# Reading a Binder Interface: A Response Regulator from Terasakiella

## The target and its site

The target is a response regulator from the bacterium Terasakiella, and the sequence shown may be one domain of it. Response regulators are signalling proteins, typically switched by phosphorylation of an aspartate.

Target sequence: MTKILLVDDDEQIRFAMSEILGSHGYHVRVAENGIQAGQILNDENVDVVLLDIFMPECDGFETIGNIRQNHPDLKIIAMSGYGDSEFEPLRYAKTLGADDALAKPFSAEQMVEMLVRFGCSGKP

The binder is a small protein of 67 residues, with three strands and two helices at the interface.

Starting binder: MPKKLYIVLIRVDGKRSVEVFDEKEKALKEMEEQAESADKIFGLELDADSPDAKRIVSALRRLVENQ

Predicted complex (target, then binder):
Amino acid sequence: MTKILLVDDDEQIRFAMSEILGSHGYHVRVAENGIQAGQILNDENVDVVLLDIFMPECDGFETIGNIRQNHPDLKIIAMSGYGDSEFEPLRYAKTLGADDALAKPFSAEQMVEMLVRFGCSGKP
Amino acid sequence: MPKKLYIVLIRVDGKRSVEVFDEKEKALKEMEEQAESADKIFGLELDADSPDAKRIVSALRRLVENQ
């Protein structure tokens, strides 16, 4: 079963995303910030990180950089803010080491298709 | 025939609101209008016919109402 680390500071978003991913057969670990994410990654194997860069109390870009530096082969998908206006947040996330990004709003289908492209399929 | 729902969660000063739109452009407009003031903006697109759509919308609305 594919393990996803979901990093987002908002409890309601962690809930909604965990429900969607769970219904598609993924195992979801949650972290509310980059520090907690780092602790989980040191203690457990995770197949992919799904990280919201729009976190007001934690620098999502710094979190991507730290994860990439400490886990060079771990796949990182960034979730960006609205509309990707001027595209800089997504491009900056990729510059710091994210493997791809989802622009909000995104669909469950888009998210699952991206996970499958990284070899992370859920069970039907 | 397939219908889409666009769920927008906005947080301003720790207080959440959830709105559901049937058009992507309306969801994007709401997100844009709130961008300057919000400390969290999250948007999801779900199929209206999906097993999860009604359950997630209802659960998010209840959680927001209980804050």

The site on the target mixes two characters. One part is acidic, with D8, D9, D10 and D52 close together. The other is largely nonpolar: I13, F15, A16, M17 and I20 on the helical side, and M79, P105 and F106 nearby, with K104 adding a positive charge. In the starting design, the binder's strand 3 runs through the middle of this site, strands 1 and 2 reach the acidic part, helix 1 lies near Y82 and P105, and helix 2 covers the target's helical face.

Structures and outcomes alike are computed here, and no experiment backs them. Each trial starts from the parent, the design with the best prediction so far, and a variant predicted to be better becomes the new parent.

## Helix 2 against the target's helical face

Trial 1. Is the K24R, L63M variant a stronger or weaker binder than the parent?

Prediction: Stronger, plainly so, and it becomes the new parent. On helix 1, residue 24 only grazes the target's P105, as lysine or as arginine. On helix 2, L63 packs against the target's Q12 and F15, and M63 keeps both and adds E11. Methionine's long, flexible, nonpolar side chain may suit this surface, but the two swaps arrive together, so neither earns the credit alone.

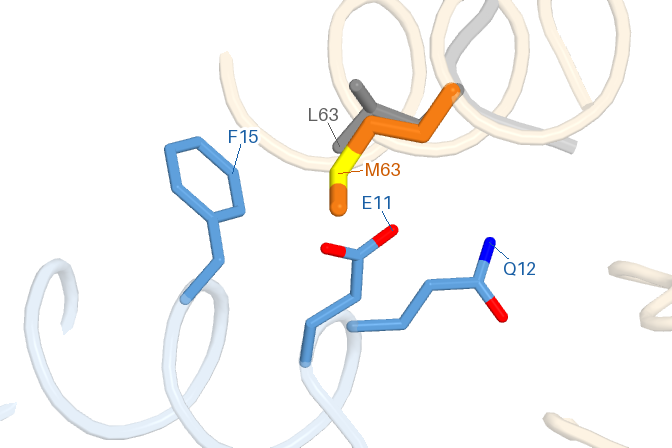
Close-up of L63M, with the old side chain in gray, the new one in orange and the target's E11, Q12 and F15 in blue. These views use one predicted model apiece and draw its polar contacts as dashes; a bond that most other predictions lack is treated as absent in the text.

Trial 2. Compare the V64F variant with the parent: which binds the target more tightly?

Prediction: The parent does, by a large margin, and it stays. Residue 64, near the end of helix 2, has only a slight contact with the target's Q12, and phenylalanine gains nothing more there. Elsewhere, binder residues K40, E45 and L60 each lose a contact. The larger aromatic ring may disturb the fit without adding a grip of its own.

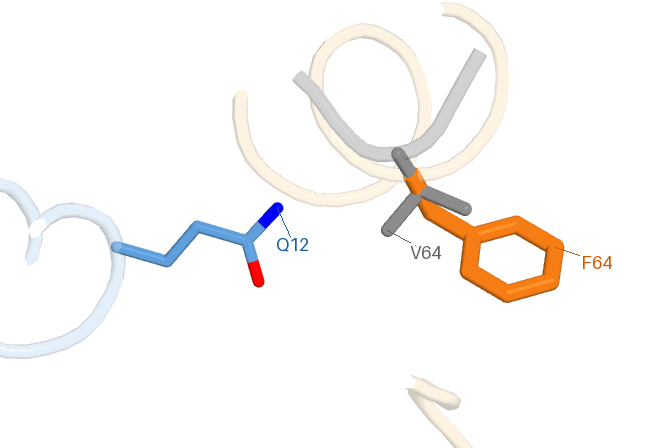
Close-up of V64F beside the target's Q12.

## Strand 3 and the acidic loop

Trial 3. Rate D39W with F42Y: helps, hurts, or neutral?

Prediction: Hurts, severely, so the parent stands. Both residues are on strand 3. W39 turns a slight touch on the target's P56 into real packing. F42, by contrast, sits among the target's I13, M17, M79, K104 and F106, and Y42 loses M17 and M79. Tyrosine's polar hydroxyl may be unwelcome in such nonpolar company, though the paired swap leaves the blame unassigned.

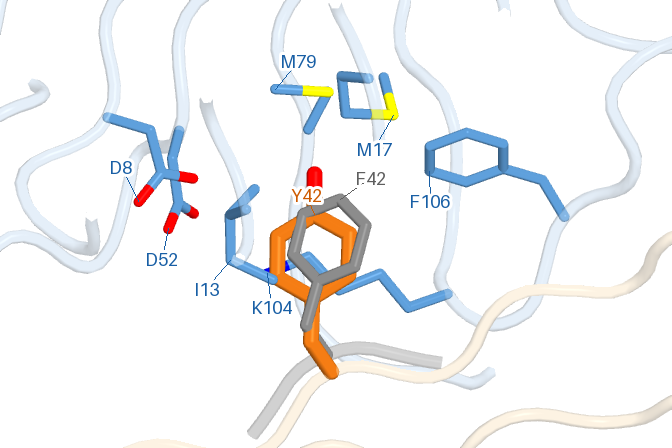
Close-up of F42Y with the target's D8, I13, M17, D52, M79, K104 and F106.

Trial 4. Is the R11S variant a stronger or weaker binder than the parent?

Prediction: Weaker, by a large margin, and the parent is kept. R11, on strand 1, forms a salt bridge with the target's D9 and D10. S11 makes no lasting contact with the target, and I41's backbone hydrogen bond to K104 goes too. The likely reason is charge: serine is short and neutral, so two aspartates lose their positive partner.

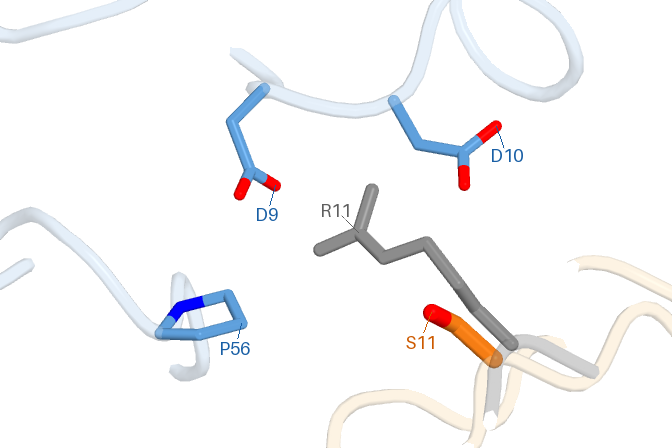
Close-up of R11S with the target's D9, D10 and P56.

## Strand residues paired with helix 2

Trial 5. Compare the L9W, I56K variant with the parent: which binds the target more tightly?

Prediction: The parent does, by a wide margin, and it remains. On strand 1, L9 packs on the target's Q12 and I13, and W9 trades Q12 for A16. On helix 2, I56 packs on A16 and E19, but K56 only brushes I20 and S23. Nearby, the binder's R55 loses its salt bridge with E19, and its D52 loses a hydrogen bond to S23. A charged lysine may fit poorly where isoleucine packs, but the swaps are not separated.

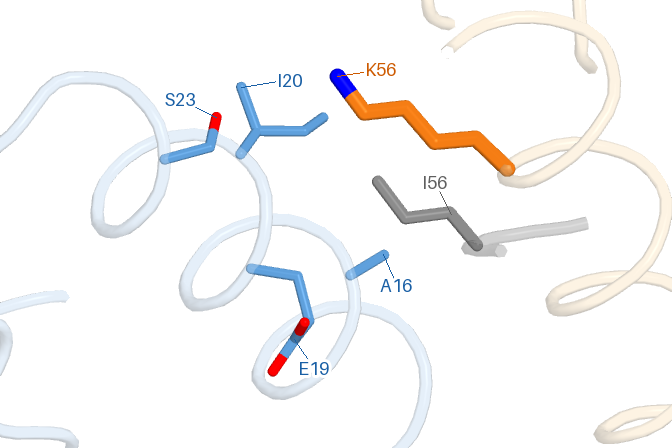
Close-up of I56K with the target's A16, E19, I20 and S23.

Trial 6. Rate G43M with M63W: helps, hurts, or neutral?

Prediction: Hurts, badly, and the parent stays. On strand 3, G43 shares a backbone hydrogen bond with the target's F106, which M43 gives up for packing on P105. On helix 2, W63 keeps E11 and Q12 but loses F15. Helix 1 also lets go, as L28 loses Y82 and P105 and E32 loses Y82. Two large side chains arriving at once may force the binder to shift, but which matters more is unknown.

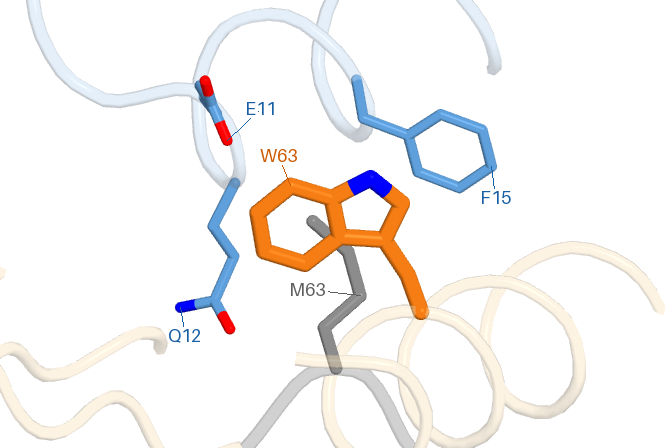
Close-up of M63W with the target's E11, Q12 and F15.

## Helix 1 and its neighbour, strand 3

Trial 7. Is the A35Y variant a stronger or weaker binder than the parent?

Prediction: Stronger, plainly so, and it becomes the new parent. A35, at the end of helix 1, has no lasting contact with the target, while Y35 packs on F54 and Y82. An aromatic side chain probably fills space that alanine is too small to reach. The gain has a price: K40 loses its hydrogen bond to the backbone of F54, and E45 loses a backbone one with A108.

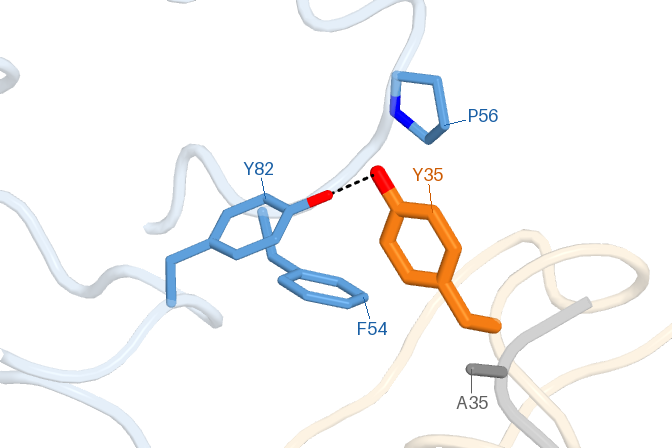
Close-up of A35Y with the target's F54, P56 and Y82.

Trial 8. Compare the K40E, I56V variant with the parent: which binds the target more tightly?

Prediction: The parent does, by a large margin, and it is kept. K40, on strand 3, forms a salt bridge with the target's D8, D9 and D52. E40 puts a negative charge beside those same aspartates, so repulsion is the likely problem. On helix 2, V56 keeps A16 but loses E19 and I20. That smaller side chain may add to the damage, and the trial cannot say how much.

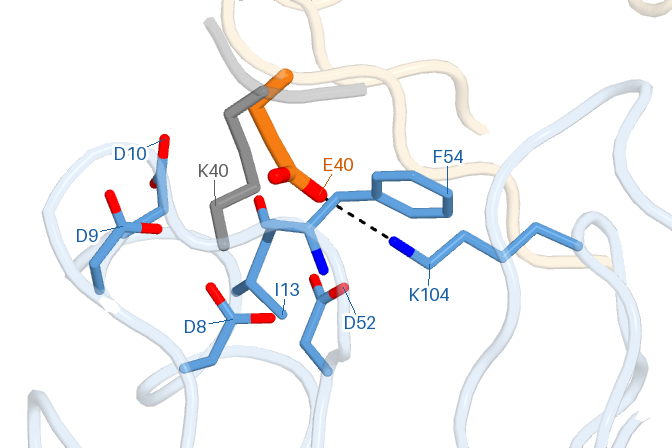
Close-up of K40E with the target's D8, D9, D10, I13, D52, F54 and K104.

Trial 9. Rate L28Y: helps, hurts, or neutral?

Prediction: Hurts, plainly though not drastically, so the parent stands. Residue 28, on helix 1, packs on the target's P105 as leucine and still does as tyrosine. The changes lie elsewhere: R16 stops packing on D10, M31 on K104 and Y35 on F54, while K40 and E45 regain hydrogen bonds. These contacts do not clearly explain the result.

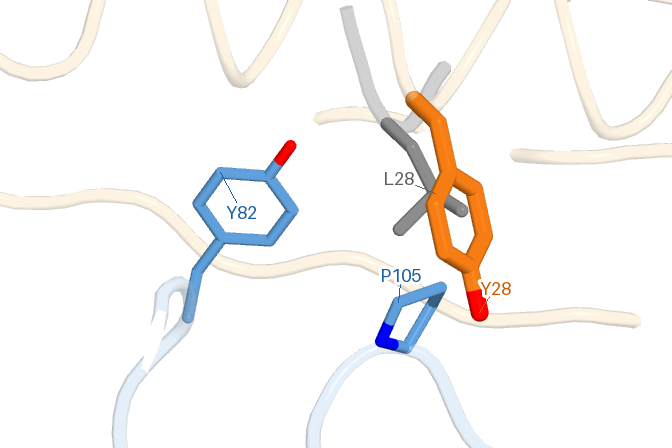
Close-up of L28Y with the target's Y82 and P105.

## The acidic loop, the strand 3 pocket and the loop before it

Trial 10. Is the R11H variant a stronger or weaker binder than the parent?

Prediction: Weaker, by a large margin, and the parent stays. The strand 1 arginine again gives up its salt bridge with the target's D9 and D10, and H11 finds no lasting contact. Histidine is aromatic and larger than serine, but it is mostly uncharged at neutral pH, so the missing positive charge is again the likely reason.

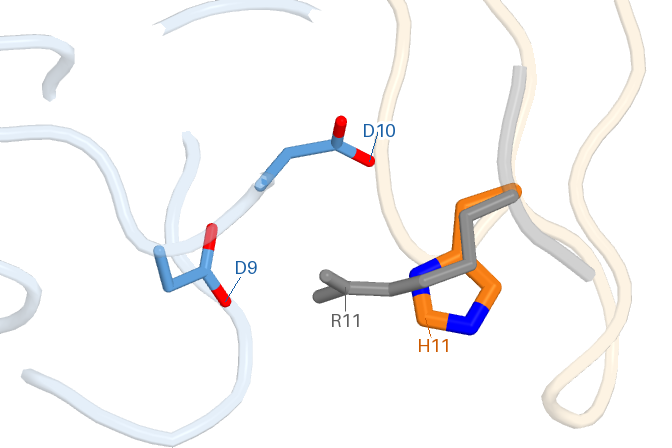
Close-up of R11H with the target's D9 and D10.

Trial 11. Compare the A38S, F42K variant with the parent: which binds the target more tightly?

Prediction: The parent does, by a wide margin, and it remains. A38, in the loop before strand 3, barely reaches the target's M55, and S38 does not. K42 gains a salt bridge with D8 and D52 and keeps I13, but loses M17, M79, K104 and F106. New charge pairing apparently does not repay the lost nonpolar packing, though S38 may contribute.

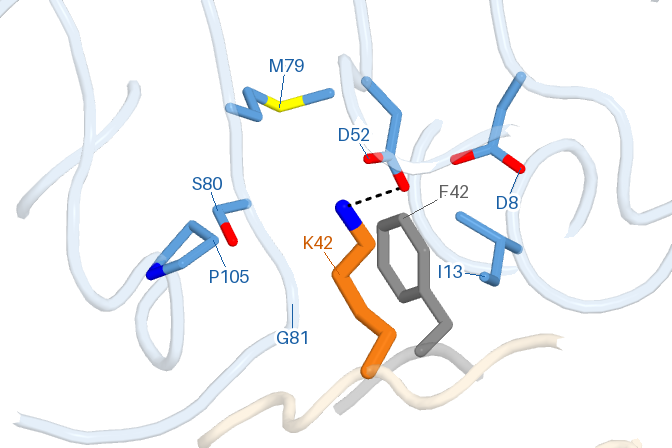
Close-up of F42K with the target's D8, I13, D52, M79, S80, G81 and P105.

Trial 12. Rate A38E: helps, hurts, or neutral?

Prediction: Hurts, severely, and the parent is kept. This swap stands alone in the same loop. The slight touch on M55 disappears, and E38 makes no lasting contact with the target. R16, M31 and Y35 each lose a contact, while L60 gains F15. So small a change in contacts does not explain so large a predicted loss.

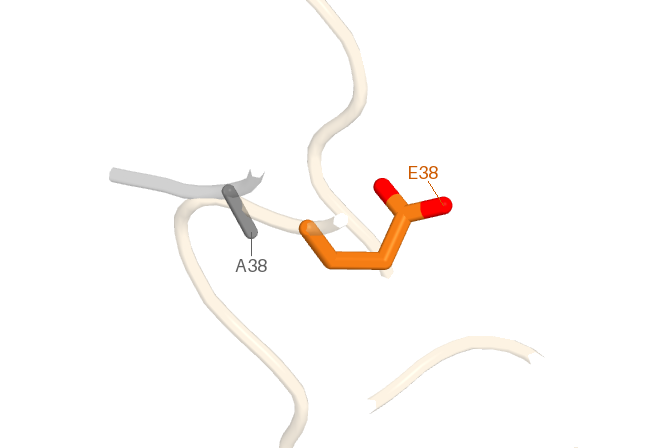
Close-up of A38E, where no target residue is close enough to be drawn.

## Strand 3, helix 2 and the outer strands

Trial 13. Is the L44Q, A59L variant a stronger or weaker binder than the parent?

Prediction: Weaker, by a large margin, so the parent stands. On strand 3, L44 packs on the target's I20 and F106; on helix 2, A59 packs on F15. The model does not settle on a reliable placement for the variant, so its new contacts cannot be read. Polar glutamine is a poor match for I20 and F106, but the larger L59 may be equally at fault.

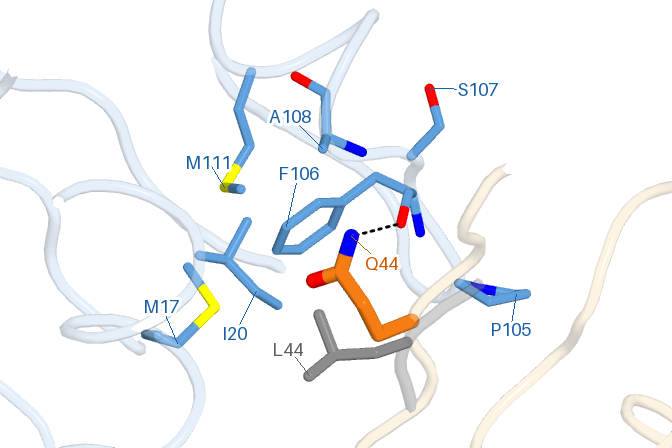
Close-up of L44Q with the target's M17, I20, P105, F106, S107, A108 and M111.

Trial 14. Compare the L9N, E45K variant with the parent: which binds the target more tightly?

Prediction: The parent does, by a large margin, and it stays. On strand 1, L9 packs on the target's Q12 and I13, while N9 keeps only a hydrogen bond to Q12. On strand 3, K45 retains both E45's backbone hydrogen bond with F106 and its packing on S107, despite the reversed charge. The contacts do not show which swap does the harm.

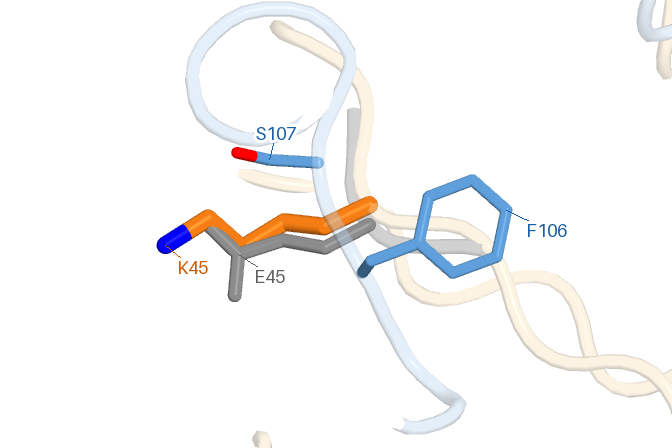
Close-up of E45K with the target's F106 and S107.

Trial 15. Rate R16M with G43A: helps, hurts, or neutral?

Prediction: Helps, plainly, and the variant becomes the new parent. On strand 2, M16 loses R16's salt bridge with the target's D10 but still packs on D10 and Q12. On strand 3, A43 gives up the backbone hydrogen bond with F106 and packs on P105, which Y6 now reaches too. L9 loses its packing on Q12 and I13. The contacts show a trade rather than a reason, and the two swaps share the credit.

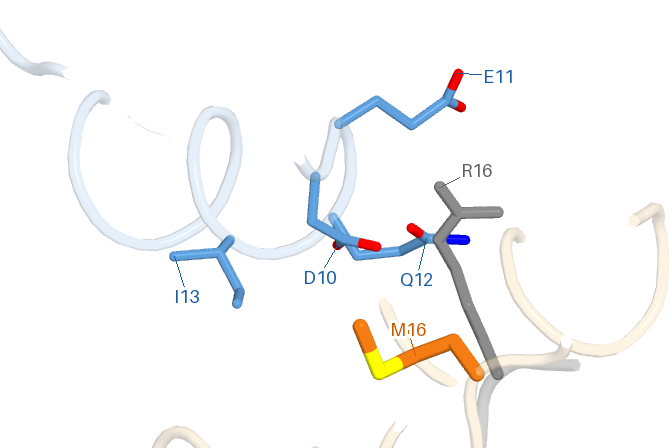
Close-up of R16M with the target's D10, E11, Q12 and I13.

## Helix 1 beside Y82

Trial 16. Is the E32K variant a stronger or weaker binder than the parent?

Prediction: Neither, about on par with it, so the parent is kept. E32, on helix 1, packs on the target's Y82 and hydrogen-bonds to it, while K32 makes no lasting contact. The contact with Y82 therefore seems to add little to the modelled binding.

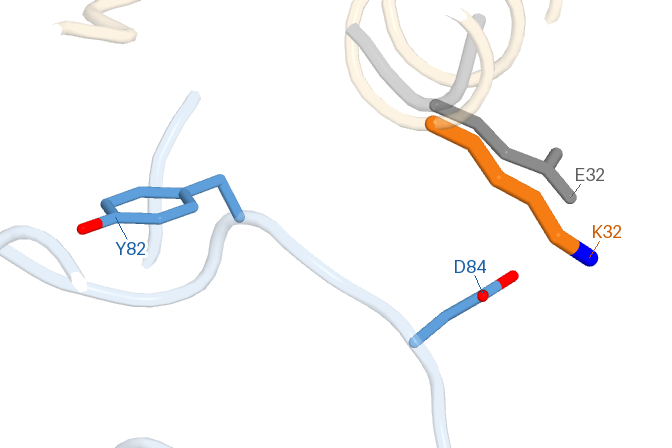
Close-up of E32K with the target's Y82 and D84.

## The best design

The best design is the variant from trial 15. It carries K24R, L63M, A35Y, R16M and G43A, and is predicted to bind far better than the starting design.

Final binder: MPKKLYIVLIRVDGKMSVEVFDEREKALKEMEEQYESADKIFALELDADSPDAKRIVSALRRMVENQ

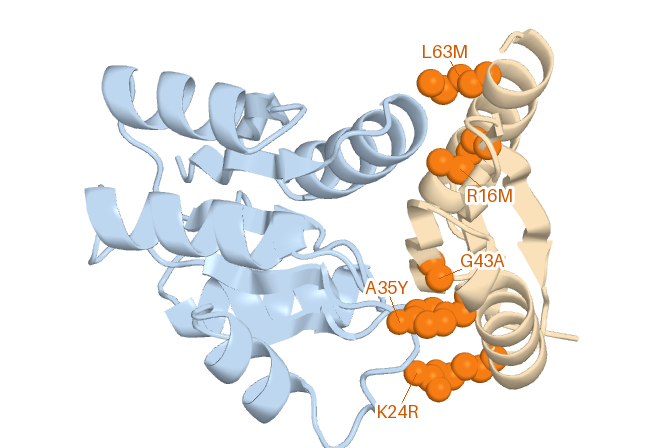
The whole final complex, with the target in pale blue, the binder in pale orange and the side chains that differ from the start as orange spheres.

## What this target wants from a binder

The predictions favor positive charge facing the target's acidic cluster. R11 is the clearest case, since serine and histidine each fail there alone. K40 probably plays the same part, though its only test comes with I56V. Positive charge is not needed everywhere, because M16 belongs to an improved design.

Position 42 appears to need a nonpolar aromatic side chain: tyrosine and lysine both come with large predicted losses, each alongside another swap. Leucine at 44 and isoleucine at 56 look like sound nonpolar choices, again from paired tests. At 63, methionine appears in an improved design and tryptophan in a much weaker one, so length without bulk may suit it. At 43, alanine appears in a better design and methionine in a worse one, which hints at keeping that residue small.

On helix 1, tyrosine at 35 is favored on its own evidence, leucine at 28 is preferred to tyrosine, and position 32 tolerates either charge. What to avoid is negative charge near the aspartates, polar groups in the strand 3 pocket, and changes such as V64F and A38E, which gain no contact of their own yet carry large predicted costs.